Biochemist: How does a nanobody cover exposed hydrophobic side chains while satisfying the backbone groups and charges around them? That is the problem on this largely β-strand surface of an S24 family peptidase from Ileibacterium valens.

The target: MTAKMEDFIKTAVSDQADFAFTLSEPYFEPMLKVGDTVAFKNAKDIEVGEYGIFLIEGKPVLRQKGNGVIRSMNPDVPDHPIDENVICVGKLLGKLYKSPEELLQ

The starting nanobody: QVQLQESGGGLVQAGGSLRLSCAASGRISNVIAMGWYRQAPGKERELVATITNLGNTIYADSVRGRFTIARDNAKNTVYLQMNSLNPEDTAVYYCNALSARGLDGMKMDYWGQGTQVTVSS

In silico complex, binder last:
Amino acid sequence: MTAKMEDFIKTAVSDQADFAFTLSEPYFEPMLKVGDTVAFKNAKDIEVGEYGIFLIEGKPVLRQKGNGVIRSMNPDVPDHPIDENVICVGKLLGKLYKSPEELLQ
Amino acid sequence: QVQLQESGGGLVQAGGSLRLSCAASGRISNVIAMGWYRQAPGKERELVATITNLGNTIYADSVRGRFTIARDNAKNTVYLQMNSLNPEDTAVYYCNALSARGLDGMKMDYWGQGTQVTVSS
């Protein structure tokens, strides 16, 4: 399933986004669900506590930055050390929504 | 939807240098990282180097200090400068692009057809 950026409600998140993608795998549950579209800003690094896209040996993962580690959103997955094989690609800005109902809780 | 055009491979003697190029075209606004992988006969494809749009890089341990990846964002072209080549570097080198802006998911690995690098002793 392919969506275009203009299919989403314009927000501060969508206006700041450098890239986005719609999740096709459940690997980021419970925080993010298959079908959610998440937006990112390009970044060389992010602050501790923030979430981002990192490459681990070239493979993209969505992780939270910790002190010297990146953490999976799944608490059963162990922390991965930040070393020469890990680079930051982008900072998570938030979810994108297709309707005002989705945006409002 | 991303096309990758590789060039620069060939035959070189040990201790020599080569420069590989890979130009991306098509939906290039979706490309967030580019890089090089290689595969020698009988071995699995392995990462050589990756560079993001902002210039963050990863190198395999076996090439660190000898190879340099660089990106010309205006041309969506990445280069791999390979110095101090040895026979263990002999492989088919593949350009890779990671795309996210297609919004179908974060799995858009696009690959070139590969270019042979052969290092003679």

Structural biologist: The structures and binding effects here are all model predictions, so experiments might show otherwise. Numbering is sequential along each chain, without an antibody scheme. Each step mutates the template, meaning the best binder so far.

Biochemist: Binder Leu54 rests on target Asn42, Ala43 and Lys44, Thr57 grazes target Ile87, and Leu103 meets target Lys4, Met5, Ala20 and Phe21. Is p.Leu54Val/p.Thr57Pro/p.Leu103Thr a stronger binder?

Structural biologist: No, it's predicted to be weaker, with no reliable pose. Proline might distort CDR2, or threonine might sacrifice hydrophobic contact.

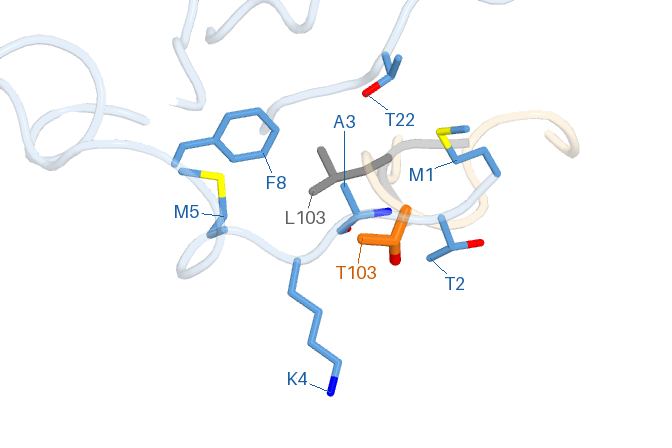
The p.Leu103Thr site, overlaid on the earlier pose near target Lys4 and Met5, with the old side chain gray, the new orange and target residues blue. Each close-up shows one of several predicted models, with close polar atoms joined by dashes; the text counts only contacts that most of the models share.

Biochemist: Does p.Leu54Val alone, against those same partners, weaken binding?

Structural biologist: No, predicted binding is stronger, and this becomes the template. Valine still touches target Asn42, Ala43 and Lys44, so its shorter side chain probably fits more comfortably.

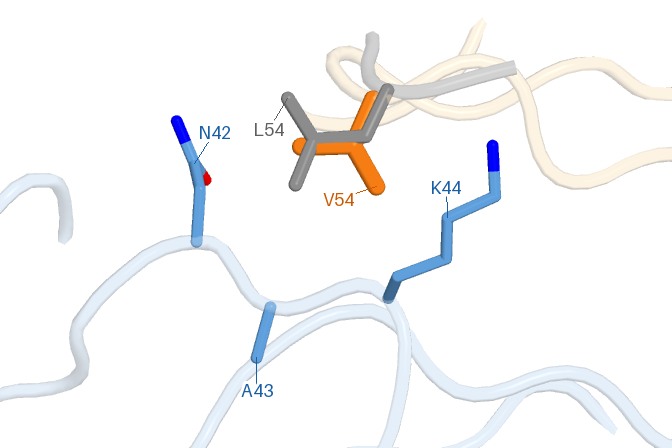
The p.Leu54Val site beside target Asn42, Ala43 and Lys44.

Biochemist: Binder Ile32, in CDR1, lies against target Phe19 and Val89. Does p.Ile32Ala improve on the template?

Structural biologist: No, predicted binding declines sharply, and the placement becomes uncertain. Alanine is probably too short to bridge those hydrophobic residues.

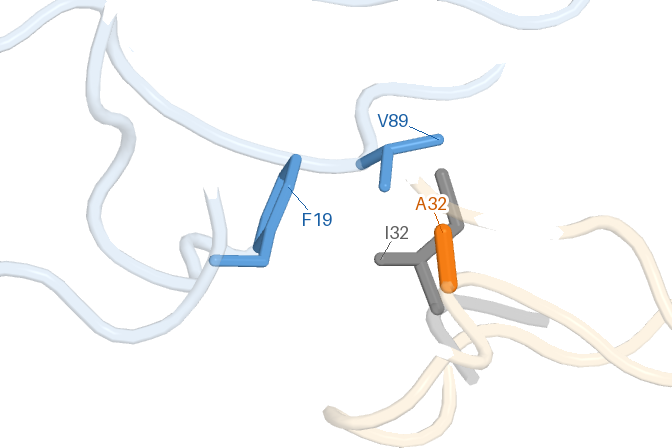
The p.Ile32Ala site with target Phe19 and Val89.

Biochemist: Binder Asn53, in CDR2, brushes target Asn42. What happens to affinity with p.Asn53Asp?

Structural biologist: Computed affinity falls, although aspartate hydrogen-bonds to that asparagine. Stripping water from a carboxylate may cost more than the bond repays.

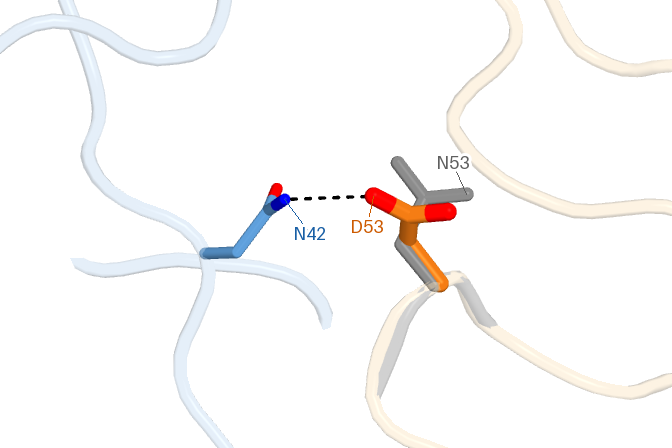
The p.Asn53Asp site beside target Asn42.

Biochemist: Binder Lys107, in CDR3, has no steady partner. Is p.Lys107Phe a stronger binder?

Structural biologist: Yes, stronger in the model, and it carries forward. The ring meets target Phe21, Ile53 and Pro60, plausibly covering a hydrophobic patch that suits lysine poorly. Binder Asn30 and Leu103 also gain contacts, with target Phe19 and Met1 respectively.

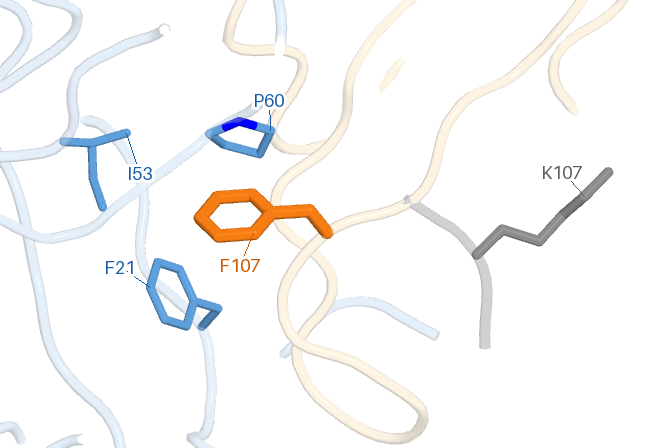
The p.Lys107Phe site with target Phe21, Ile53 and Pro60, the old binder overlaid on the new pose.

Biochemist: Binder Ala100, in CDR3, touches target Phe21. Does p.Ala100Pro weaken binding?

Structural biologist: No, predicted binding is essentially unchanged, so the template stays. Proline touches target Ala20 instead, perhaps trading one small contact for another.

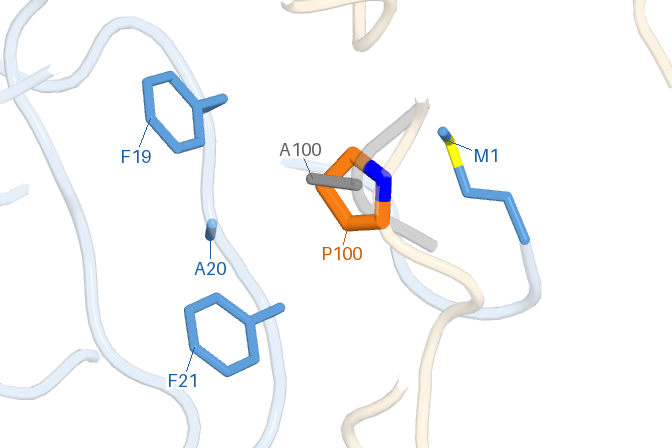
The p.Ala100Pro site near target Phe19, Ala20 and Phe21.

Biochemist: Binder Thr50 skims target Leu55 and Ile87, Asn53 now rests on target Asn42, and Ala100 on target Phe21. Does p.Thr50Pro/p.Asn53His/p.Ala100Tyr improve binding?

Structural biologist: No, it's modelled as on a par, and isn't kept. Proline meets target Ile87 and tyrosine target Phe19, while histidine hardly reaches target Asn42. Binder Thr52 and Asn56 lose their packing against target Ile87, so gains and losses may cancel.

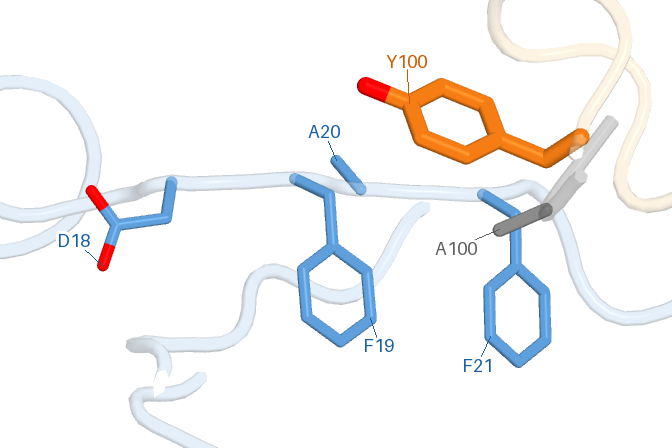
The p.Ala100Tyr site near target Asp18 through Phe21.

Biochemist: Binder Asn56, in CDR2, hydrogen-bonds to the backbone of target Lys44 and Cys88. Ala100 meets target Phe21, and Gly102 grazes target Met1 and Thr2. What does p.Asn56Trp/p.Ala100His/p.Gly102Ser do to affinity?

Structural biologist: Predicted affinity falls steeply, and no convincing pose emerges. Bulky tryptophan probably cannot reproduce the amide's bonds, though this step doesn't isolate it.

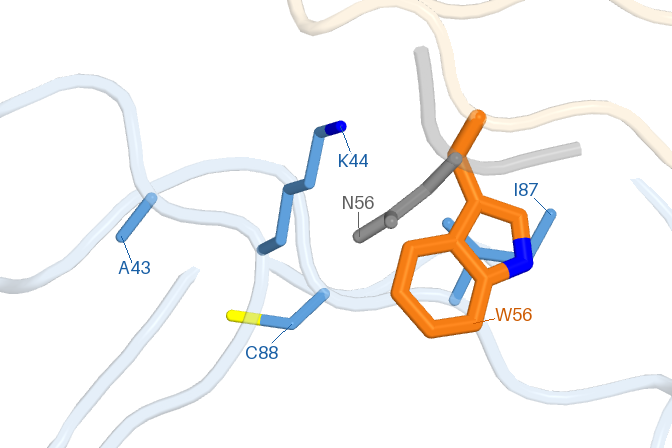
The p.Asn56Trp site with target Lys44, Ile87 and Cys88.

Biochemist: Binder Asn56 has those backbone bonds, Gly105 brushes target Thr22 and Ser24, and Phe107 covers the hydrophobic patch. Is p.Asn56Tyr/p.Gly105Ser/p.Phe107Leu stronger?

Structural biologist: No, it's predicted to be far weaker, without a dependable pose. Losing both the amide and the ring at 107 could undermine separate anchors.

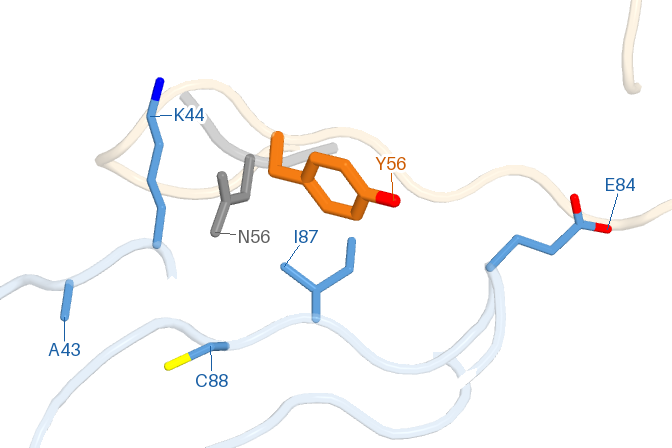
The p.Asn56Tyr site with target Lys44, Ile87 and Cys88.

Biochemist: Binder Ile32 bridges target Phe19 and Val89, Ile58 in CDR2 contacts target Leu55, Asn85 and Ile87, and Arg101 skims target Thr2. Does p.Ile32Leu/p.Ile58Val/p.Arg101Leu weaken binding?

Structural biologist: Yes, greatly, in the prediction. Binder Leu32 loses target Val89, Val58 loses target Leu55, and Leu101 stays peripheral. Given the earlier alanine result, I suspect the altered shape at 32, but the effects aren't separable.

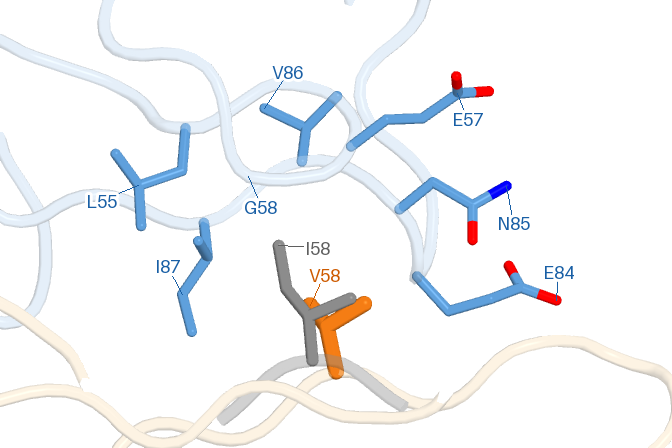
The p.Ile58Val site near target Leu55, Asn85 and Ile87.

Biochemist: Binder Asp104, in CDR3, just reaches target Met1. Does p.Asp104Trp improve on the template?

Structural biologist: No, computed binding declines. Tryptophan only brushes target Met1, Thr22 and Ser24, probably leaving its large ring mostly exposed.

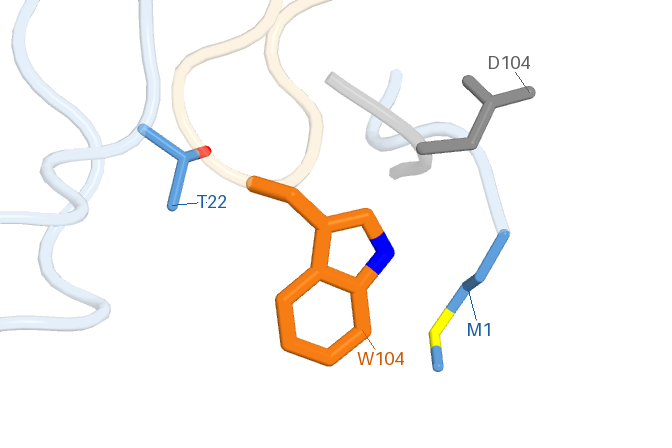
The p.Asp104Trp site near target Met1 and Thr22, the old binder overlaid on the new pose.

Biochemist: Binder Ile58 sits on target Leu55, Asn85 and Ile87, Ser99 lacks a steady partner, and Gly105 grazes target Thr22 and Ser24. How does affinity respond to p.Ile58Arg/p.Ser99Asn/p.Gly105Asn?

Structural biologist: Predicted affinity drops sharply, with no trustworthy placement. Arginine may be too long and polar for that spot, or the asparagines may reshape CDR3.

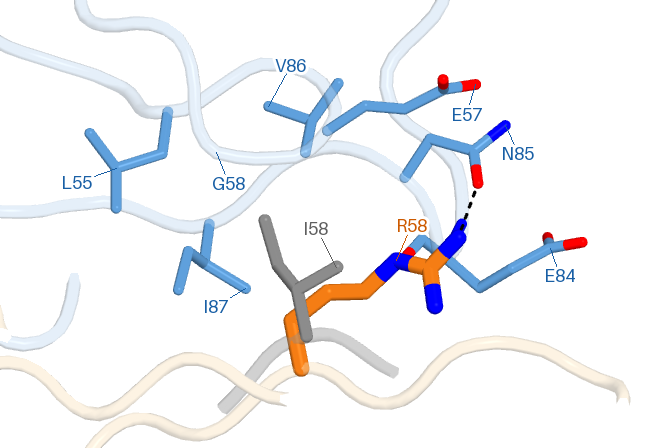
The p.Ile58Arg site near target Leu55, Asn85 and Ile87.

Biochemist: Binder Met108, in CDR3, makes no lasting target contact. Is p.Met108Glu a stronger binder?

Structural biologist: Yes, it's predicted to be stronger and becomes the template. Glutamate has no steady partner either, so the contacts don't explain the gain.

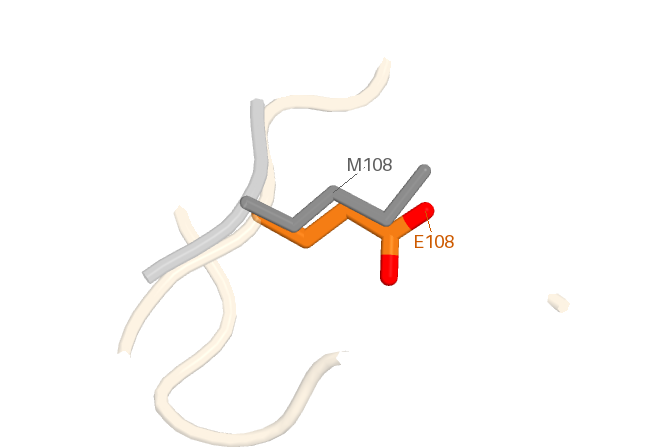
The p.Met108Glu site, with no target residue close enough to draw.

Biochemist: Binder Ile58 keeps its partners, while Arg101 now lies against target Thr2 and Lys4 and bonds to target Ala3's backbone. Binder Asp104 is unengaged. Does p.Ile58Ala/p.Arg101Ser/p.Asp104Pro weaken binding?

Structural biologist: No, modelled binding is stronger, and all three carry forward. Alanine retains only target Ile87, serine grazes target Thr2, and proline settles on target Thr22. Binder Arg64 gains a salt bridge to target Glu84. Proline may steady CDR3, and alanine may let the framework settle, but neither can take sole credit.

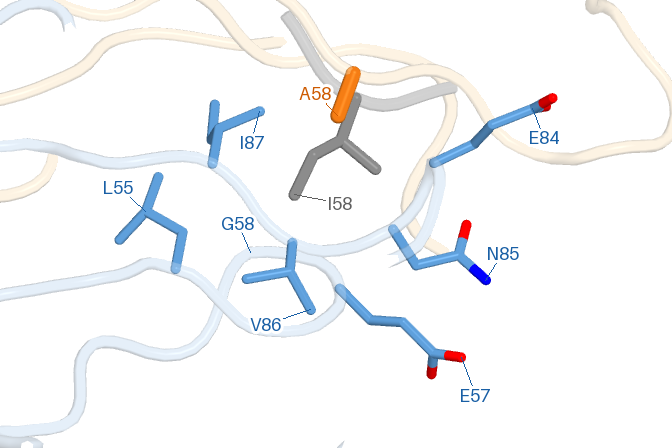
The p.Ile58Ala site near target Leu55, Glu84 and Ile87.

Biochemist: Binder Gly102, in CDR3, scarcely meets target Thr2. Does p.Gly102Ser improve binding?

Structural biologist: No, predicted binding is on a par, so glycine stays. Serine hydrogen-bonds to target Met1's backbone and touches target Thr2 and Ala3. Ordering a flexible chain end may offset those gains.

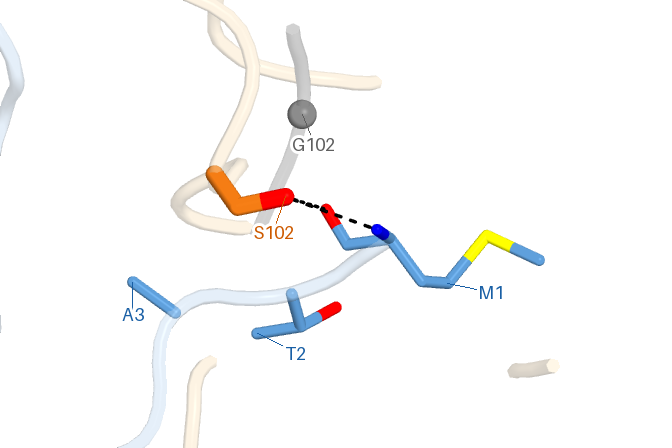
The p.Gly102Ser site with target Met1, Thr2 and Ala3, the old binder overlaid on the new pose.

Biochemist: Binder Asn56 still bonds to the backbone of target Lys44 and Cys88. What happens to affinity with p.Asn56Leu?

Structural biologist: Computed affinity falls. Leucine fits against target Lys44, Ile87 and Cys88, but the hydrogen bonds disappear, and binder Val54 loses target Ala43. Since leucine is similar in size, the amide's polarity probably matters.

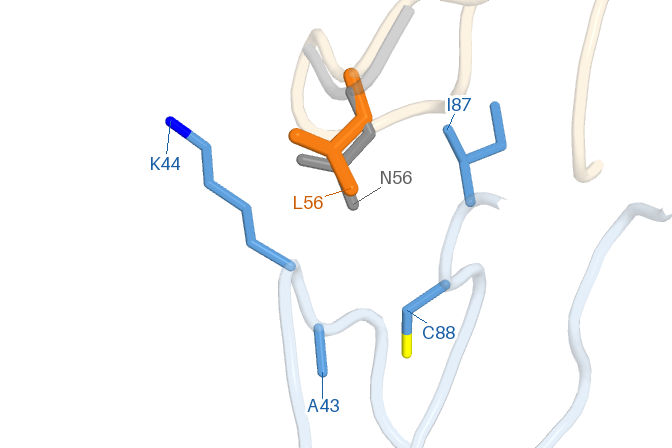
The p.Asn56Leu site with target Ala43, Lys44, Ile87 and Cys88.

Biochemist: Which design is best overall?

Structural biologist: It is p.Leu54Val/p.Ile58Ala/p.Arg101Ser/p.Asp104Pro/p.Lys107Phe/p.Met108Glu, predicted to bind far better than the start, with a confidently modelled interface.

Its sequence: QVQLQESGGGLVQAGGSLRLSCAASGRISNVIAMGWYRQAPGKERELVATITNVGNTAYADSVRGRFTIARDNAKNTVYLQMNSLNPEDTAVYYCNALSASGLPGMFEDYWGQGTQVTVSS

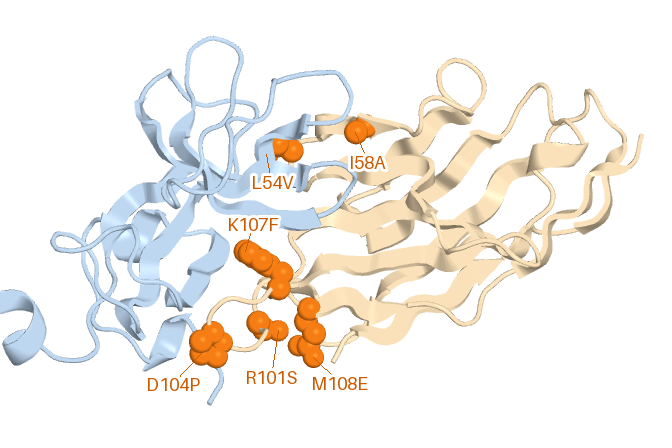
The final complex, target pale blue and binder pale orange, with side chains that differ from the start as orange spheres.

Biochemist: So what does this target want from a binder?

Structural biologist: The predictions favor well-fitted hydrophobic side chains: binder Ile32 across target Phe19 and Val89, Phe107 on target Phe21, Ile53 and Pro60, and compact Val54 against target Asn42 through Lys44. The polar anchors are binder Asn56, bonding to the target backbone, and Arg64, pairing with target Glu84. Binder Ala58, Ser101 and Pro104 are favored as a set, in a design where Gly105 bonds backbone to backbone with target Thr22. Binder Glu108 helps for reasons unclear.

The predictions argue against shrinking binder Ile32, replacing Asn56 with a hydrophobic or aromatic residue, and placing aspartate at 53 or tryptophan at 104. Arginine at 58 is suspect too, though never isolated. Extra hydrogen bonds alone don't ensure better predicted binding.